# Mutations in a nanobody against YwiB

The target is the putative beta-barrel protein YwiB from Lachnospiraceae.

Target sequence: MTKDVLVSINGLQIARQSEEAEPVEVITAGDYYKKNNKHYVIYDEVTEGFAGTTKNIIKLQEDCVDITKRGITNVHMVFEKNKKNVTCYETPFGSLMLGINAKDIKITEEENDISVDVRYALELNYEHLADCTIKMAIQSKDGGDFHICS

Starting nanobody: EVQLVESGGGLVQPGGSLRLSCAASGRTSDILVMGWYRQAPGKGRELVAGIFVINGSTGYADSVKGRFTISRDNAKNTLYLQMNSLRPEDTAVYYCAFDRNLRLFPPSSRSAYWGQGTLVTVSS

Predicted structure:
């Protein structure tokens, strides 16, 4: 896996049930590194209508997906198989309590590709809202010569 | 399958007040957030105010805090924006949006229902 990566994520939005595949919600450049047997992916997102960015930090380890957003929105979503995690989702519209109950997590690692599939139940203010899926791909950039700075 | 119709725009003098209404028809049980956006000539669409349906939490753009108030009437399925102490820079087309997703950004979200807009002009 190269340091410069392409990040593709579908399903991070909180939505009512949908029978159709949604468009890929994020396709962006990001930074990848591995530390202590964990994969870290960092990318910035721009929110139309707001100055500044939101930094996204994705941490992947065996059976755990950890997504932190800091900036225009703030949240720390932790997906752990068969465990409910609760987090505060802060937005310009105010704050919500999210409950995240991950049902299945599959992380597939290859030399130049990391694939993540998460199925989870989402709660808002302790009430079941939806069953959701996140699909994520982190891919080495084409033509990337990855030289350590001289 | 939600239709939104804004009303209440018009011409007003600086310092004046307007109340915008957004009447919703159709099934709104799936809506998570409701908001007001505006677009001035030559600028992008920007958030003005929003409210989370489930807990009533509200938020405002810094430029309108203390002057604008978002509210809703569940019985009438209507979202309101009370605009006080209006300034010339508040001149814009105002849009309401009802979103089934908590991704309220960007304003062009495909999960959101949008009204057609109502023009507010603040001029002496």
């Amino acid at each position: 896996m190269t340091k410069d990566v392409l990040v593709s994520i579908n399903g991070l939005q909180i939505a009512r049930q949908s029978e159709e595949a949604e468009p890929v919600e994020v396709i962006t450049a990001g930074d990848y590194y591995k530390k202590n047997n964990k994969h870290y992916v960092i990318y910035d997102e721009v929110t139309e209508g707001f100055a500044g960015t939101t930094k996204n930090i994705i941490k992947l380890q065996e059976d755990c997906v950890d997504i932190t957003k800091r900036g225009i929105t703030n949240v720390h979503m932790v997906f752990e198989k068969n465990k409910k995690n609760v987090t505060c989702y802060e937005t310009p519209f105010g704050s919500l309590m999210l409950g995240i109950n991950a049902k299945d997590i599959k992380i597939t690692e290859e030399e130049n590709d990391i694939s993540v599939d998460v199925r989870y139940a989402l709660e808002l203010n302790y009430e079941h809202l939806a069953d959701c899926t996140i699909k994520m791909a982190i891919q080495s950039k084409d033509g990337g010569d990855f030289h350590i700075c001289s | 399958e939600v239709q939104l119709v804004e009303s209440g725009g018009g011409l007003v003098q600086p310092g004046g007040s307007l109340r915008l209404s957004c009447a919703a028809s159709g099934r709104t049980s799936d809506i998570l957030v409701m908001g007001w956006y505006r677009q001035a000539p030559g600028k992008g669409r920007e958030l003005v105010a929003g409210i989370f349906v489930i807990n009533g939490s509200t938020g405002y753009a810094d430029s309108v805090k203390g002057r604008f108030t978002i509210s809703r009437d569940n019985a009438k399925n209507t979202l309101y924006l009370q605009m006080n102490s209006l300034r010339p820079e508040d001149t814009a087309v105002y849009y309401c949006a009802f979103d089934r997703n908590l991704r309220l950004f960007p304003p062009s979200s495909r999960s959101a229902y949008w009204g057609q807009g109502t023009l507010v002009t603040v001029s002496s």

All structures and outcomes here are computed, not measured, and real binding may differ.

## Trial 1: F52Y/I54V

In the binder's CDR2 (numbered sequentially), F52 rests on target T91, F93, G94 and L96, and I54 on target L124 and N125. Predicted affinity is about that of the starting design, which remains the reference. Y52 hydrogen-bonds to T91 and V54 keeps the same partners, but the pose shifts and contacts with target R16 and Y89 are lost, perhaps offsetting the new bond.

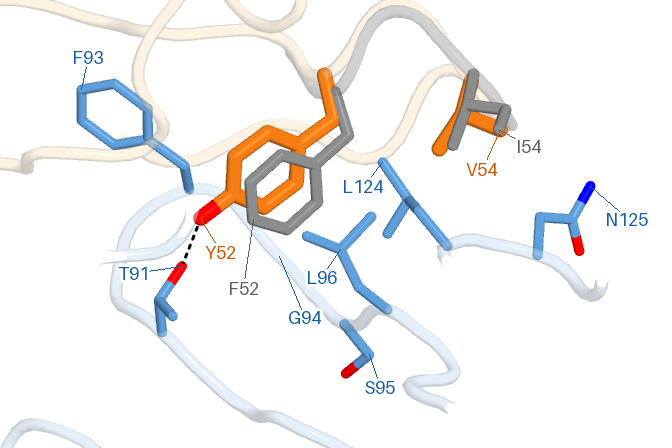
F52Y/I54V near target T91, F93 and L124, with old side chains gray, new ones orange and target residues blue. Each close-up shows one of several predicted models, with close polar atoms joined by dashes; only those that persist from model to model count as bonds in the text.

## Trial 2: G59K/S111Y

Binder G59 grazes target P92 and F93, while S111 has no lasting partner. The variant is expected to be a weaker binder. K59 lies against P92 and F93, and Y111 reaches target V24, but binder L32 and L102 lose target L129 and L96, respectively. These hydrophobic losses may outweigh the gains.

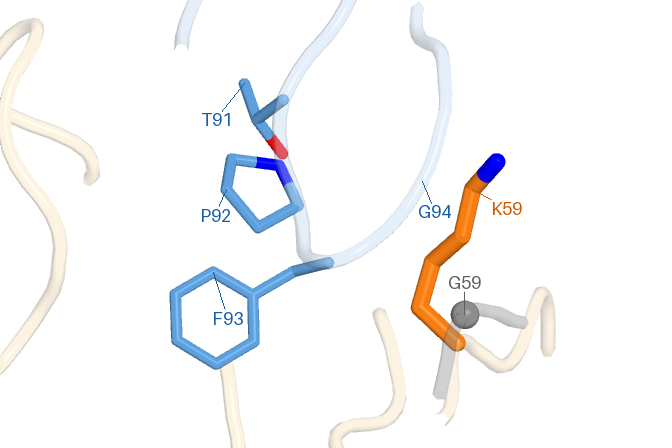
G59K beside target P92 and F93.

## Trial 3: G50H/I54L/S57N

Binder G50 and S57 skim target F93, and I54 meets target L124 and N125. Predicted affinity falls sharply. No reliable pose emerges; histidine may crowd F93, but any of the mutations could be responsible.

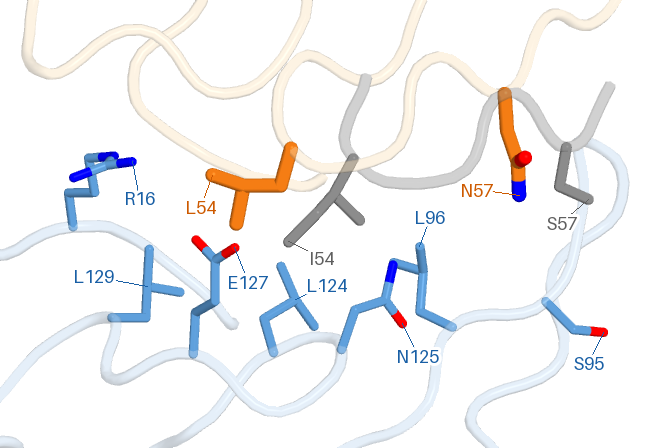
I54L/S57N with target S95, L124 and N125.

## Trial 4: V33L/V53P/N101Y

Binder N101 touches target A15, whereas V33 and V53 make no steady contact. The modelled interaction gets much stronger, and this becomes the reference. L33 reaches target F93, Y101 spans target A15 and A21, and P53 still has no partner. The larger side chains probably bury more surface, and proline may stiffen CDR2, though their shares cannot be separated.

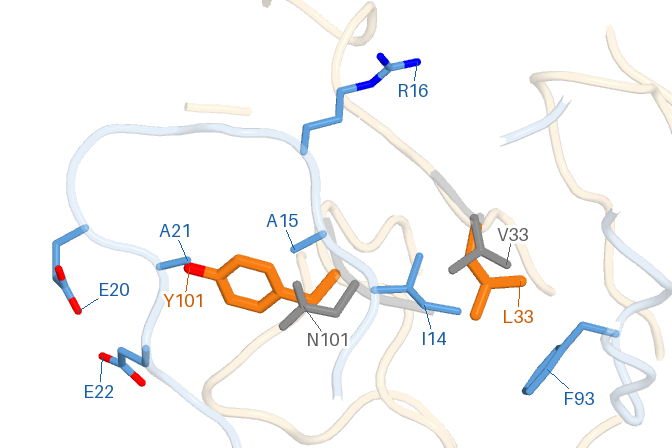
V33L/N101Y with target A15, A21 and F93.

## Trial 5: S57W/P106R

Binder S57 now hydrogen-bonds to the backbone of target S95, and P106 sits against target T47 and F50. The pair is predicted to destabilize the complex greatly. The binder cannot be placed with confidence. Replacing a small hydrogen-bonding side chain with a bulky indole is one plausible cause.

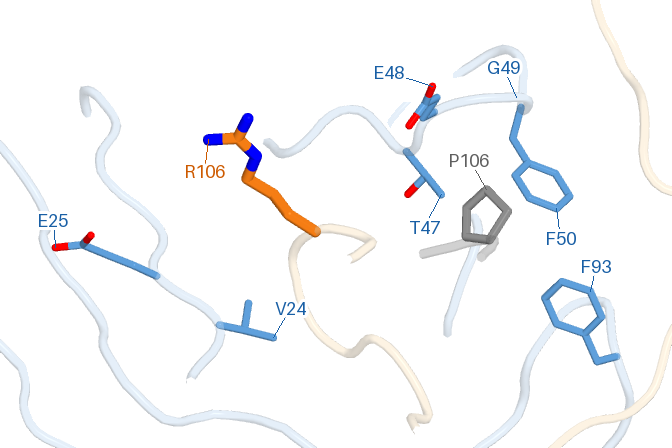
P106R laid onto the reference pose, near target T47, E48 and F50.

## Trial 6: R100K/R103G

In CDR3, R100 brushes target A15 and R16, and R103 leans on target V24. Predicted affinity holds steady, and the reference stays. Binder K100 and R27 form salt bridges with target E19. Possibly cancelling this, binder D30 brings a like charge near E19, and some packing on target I14 and A15 disappears.

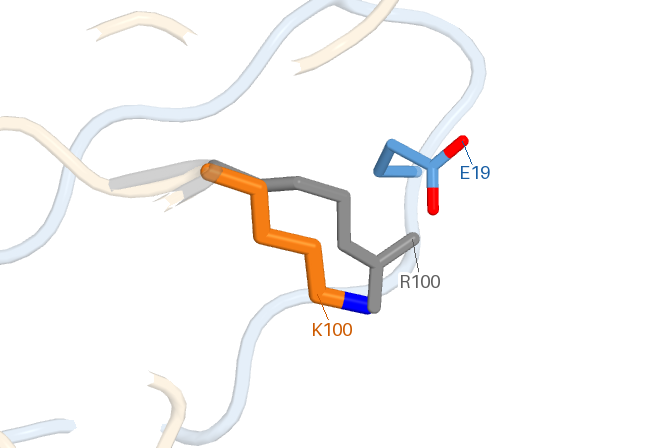
R100K with target E19.

## Trial 7: T58H/P106T

Binder T58 lightly touches target F93 and G94, while P106 contacts target T47 and F50. The modelled interaction is essentially unchanged, and neither mutation is kept. H58 remains peripheral, and T106 only grazes target L12 and V26. Binder Y101 and R103 engage target Q13, which may balance packing lost elsewhere.

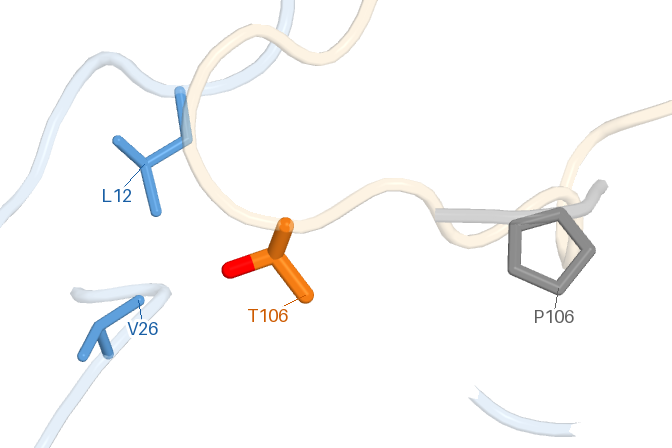
P106T near target L12 and V26, with the old binder laid onto the new pose.

## Trial 8: F52Y/P106G

Binder F52 covers target T91 and F93 through L96, and P106 rests on target T47 and F50. Together the mutations are predicted to strengthen binding, giving a new reference. The Y52 hydroxyl bonds to T91 while its ring retains F93, G94 and L96. G106 makes little contact, but binder Y101 and R103 again engage target Q13. Both P106T and P106G bring this rearrangement, suggesting that removing proline lets CDR3 resettle. F52Y gave no gain in trial 1, so its value may depend on context.

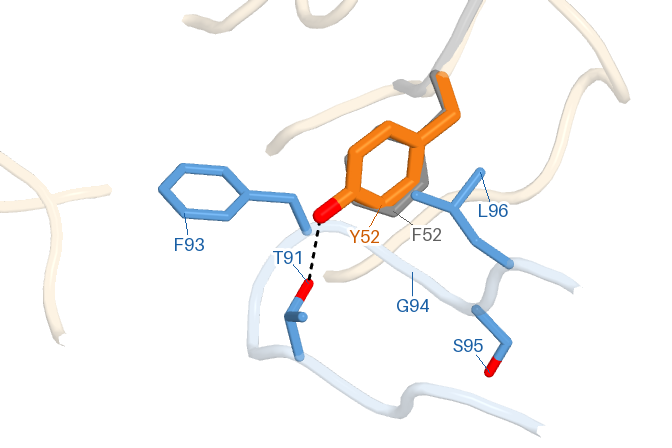
F52Y with target T91, F93, G94 and L96.

## Trial 9: T58D/G59M

Binder T58 is marginal to the interface, but G59 shares a backbone hydrogen bond with target F93. This variant is expected to be a far weaker binder. It has no dependable pose. As G59K also accompanied a loss, a long side chain here may hinder close approach to the target loop.

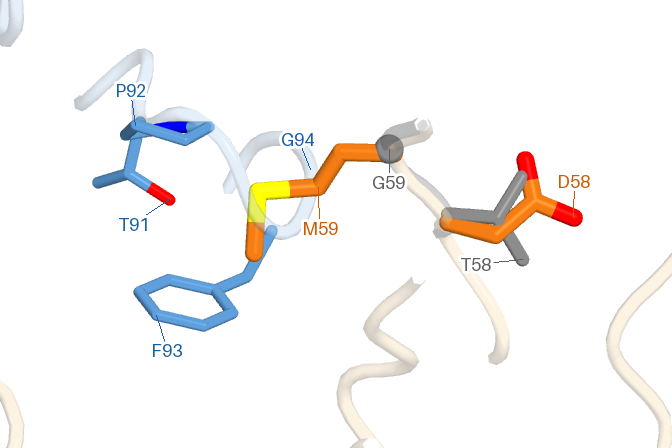
T58D/G59M laid onto the reference pose, beside target P92, F93 and G94.

## Trial 10: P107L/S111D

Binder P107 scarcely reaches target T47 and F50, and S111 brushes target E22. Predicted affinity rises, and both mutations join the reference. L107 nestles among target T47, F50, T73, P92 and F93, although binder Y37 loses F93. D111 only skims target Q13, so leucine filling a largely nonpolar patch is the likelier explanation, though it is not tested alone.

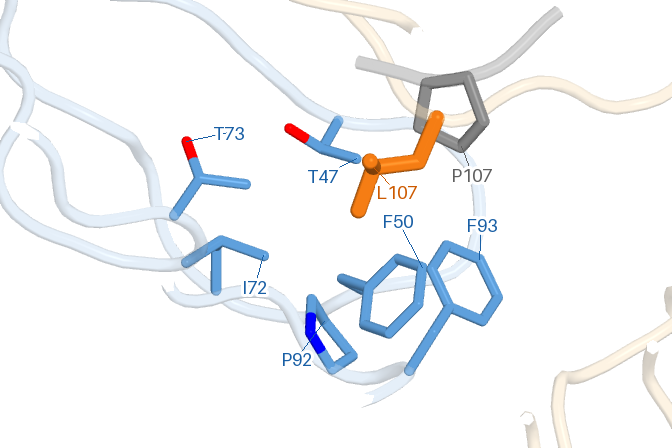
P107L among target T47, F50, T73, P92 and F93.

## Trial 11: G50R/Y52L

Binder G50 borders target F93, and Y52 packs against that residue while bonding to target T91. The modelled interaction gets much weaker. No trustworthy pose is found. Arginine may not fit beside F93, and leucine lacks the hydroxyl that bonds to T91.

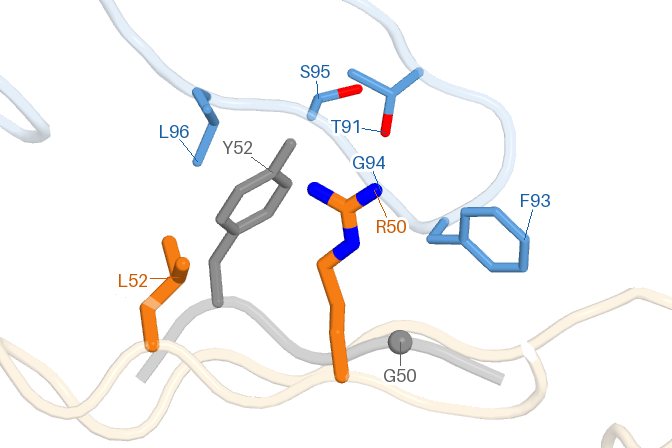
G50R/Y52L with target T91, F93 and L96.

## Trial 12: Y52L/L107I

Binder Y52 holds target T91, F93, G94 and L96, while L107 fills the patch around target F50 and P92. The mutations are predicted to weaken binding. In a shifted pose, L52 keeps only F93 and L96, I107 merely grazes target E48, and binder N55 loses its hydrogen bonds to target S95 and N125. Shape appears to matter as well as hydrophobicity. The milder loss than in trial 11 also casts suspicion on G50R.

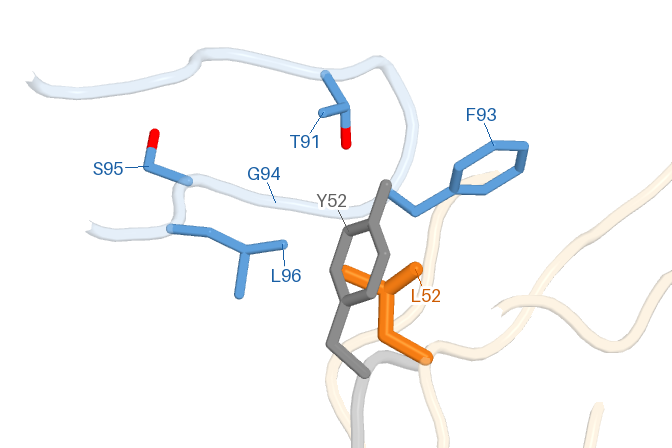
Y52L with target T91, F93, G94 and L96.

## Trial 13: G50S/Y52H

Binder G50 and Y52 both adjoin target F93, the glycine only faintly. Predicted affinity falls steeply. S50 hydrogen-bonds to the F93 backbone, but H52 has no stable contact, and binder N55 and L104 lose bonds to target N125 and K69, respectively. The new bond apparently cannot replace the tyrosine's packing.

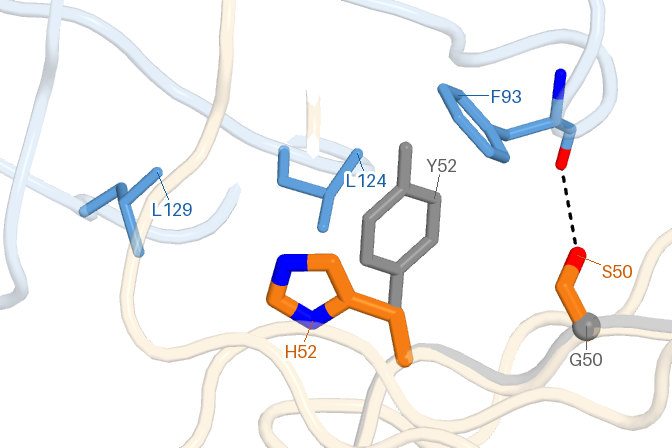
G50S/Y52H with target F93, L124 and L129, the old binder laid onto the new pose.

## Trial 14: G50F/F105Y

Binder G50 lies at the edge of target F93, and F105 sits on target L12, V26, Y43 and E45. The pair is predicted to destabilize the complex severely. The pose is unresolved. Every replacement of G50 has accompanied a large loss, suggesting little room there, although none was made alone.

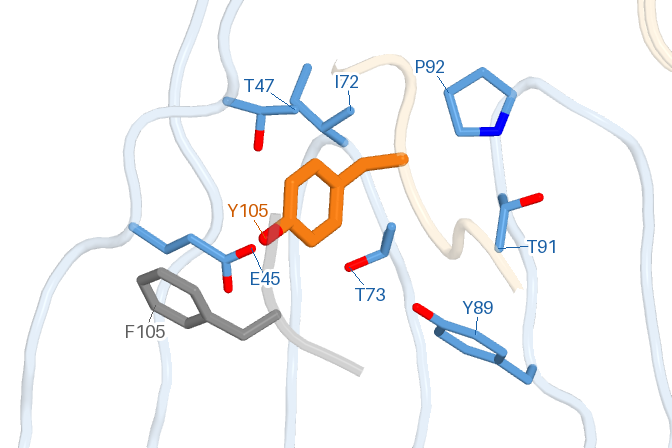
F105Y laid onto the reference pose, near target E45, T73 and Y89.

## Trial 15: S57K/F105L

Binder S57 bonds to the backbone of target S95, and F105 contacts target L12, V26, Y43 and E45. A much weaker binder is expected. L105 retains only L12 and V26. K57 bonds to S95, but binder N55 loses its bond to that backbone and binder I54 leaves target N125. As with asparagine and tryptophan, a side chain larger than serine may unsettle CDR2.

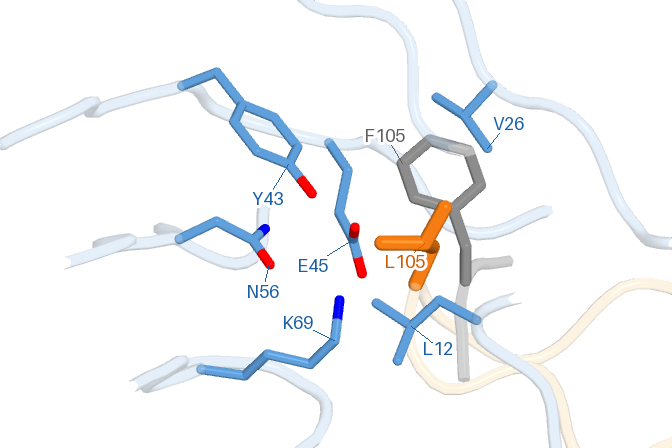
F105L with target L12, V26, Y43 and E45.

## Trial 16: L33I/I51F/L104K

Binder L33 rests on target F93, which I51 just brushes. Binder L104 packs against target L12, M77 and Y89, its backbone bonding to target L12 and K69. The combination is predicted to weaken binding greatly. Contacts at positions 33 and 51 are unchanged, but K104 loses both original bonds and its packing on M77 and Y89, while its backbone bonds to Y89. Binder F105 also loses most of its partners. A charge in this hydrophobic site is the probable cause.

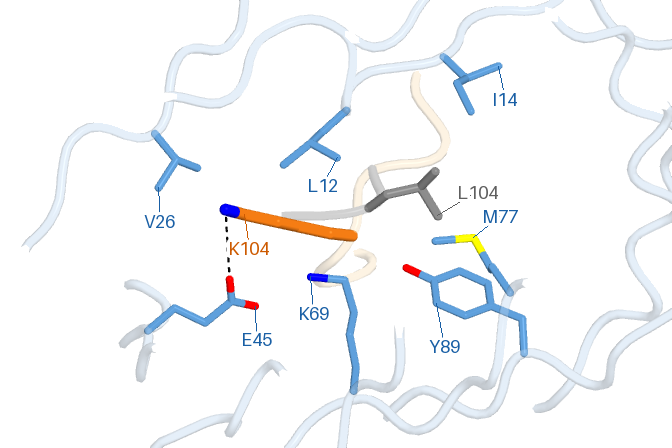
L104K with target L12, K69, M77 and Y89.

## Trial 17: R100Y/F105G/S108H

Binder R100 skims target I14 through R16, F105 covers target L12, V26, Y43 and E45, and S108 has no steady partner. Predicted affinity is about level, so the reference stands. Y100 and H108 hardly touch the target. The G105 backbone bonds to target Q13, binder D30 forms a salt bridge with target R16, and binder Y101 gains target I14. These may compensate for the missing ring.

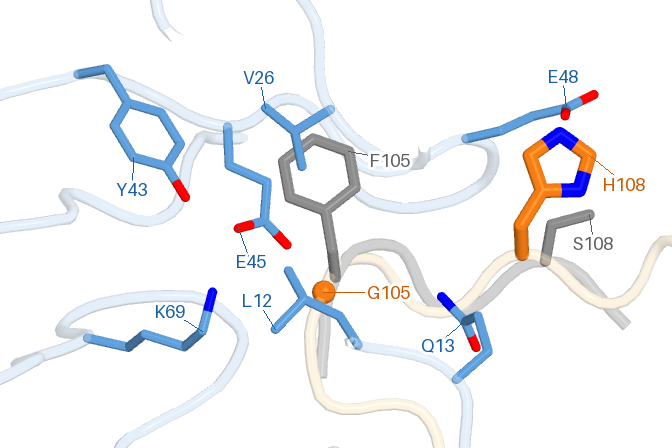
F105G/S108H with target L12, Q13, V26 and E48.

## The resulting design

The best design comes from trial 10 and carries V33L/F52Y/V53P/N101Y/P106G/P107L/S111D. It is expected to be a much stronger binder than the start, and its interface is modelled with confidence.

Final sequence: EVQLVESGGGLVQPGGSLRLSCAASGRTSDILLMGWYRQAPGKGRELVAGIYPINGSTGYADSVKGRFTISRDNAKNTLYLQMNSLRPEDTAVYYCAFDRYLRLFGLSSRDAYWGQGTLVTVSS

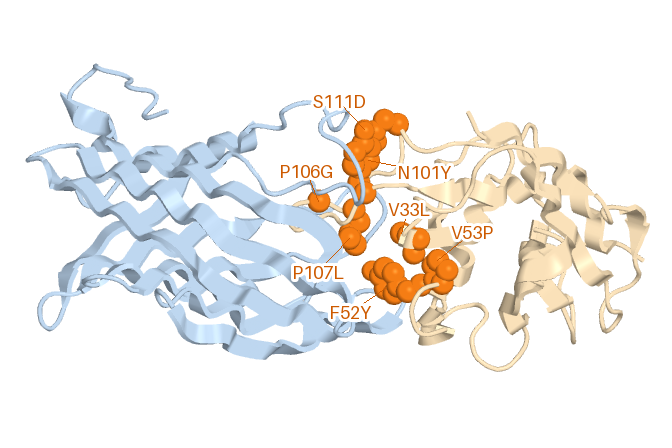
The final complex, with the target pale blue, the binder pale orange and side chains that differ from the start as orange spheres.

## What the predictions favor

Around target F93, the predictions favor a nonpolar surround made by binder L33, L47, Y52 and L107. Position 52 does best with a six-membered aromatic ring, and tyrosine adds a bond to target T91. Leucine at 107 reaches a patch that proline and isoleucine largely miss. Small residues are preferred at binder G50, S57 and G59, where CDR2 runs close to the target and N55, S57 and G59 hydrogen-bond to its backbone.

In CDR3, they favor a large ring at 101 against target A15 and A21, backbone pairing of L102 and L104 with target I14 and L12, and a hydrophobic side chain at 104. The F105 ring appears replaceable when other contacts compensate, and position 100 is tolerant.

The changes to avoid, all inferred from combined mutations, are added bulk at binder 50, 57 or 59, leucine or histidine at 52, and a charge at 104. A new hydrogen bond or salt bridge does not by itself ensure higher predicted affinity, particularly when packing is lost elsewhere.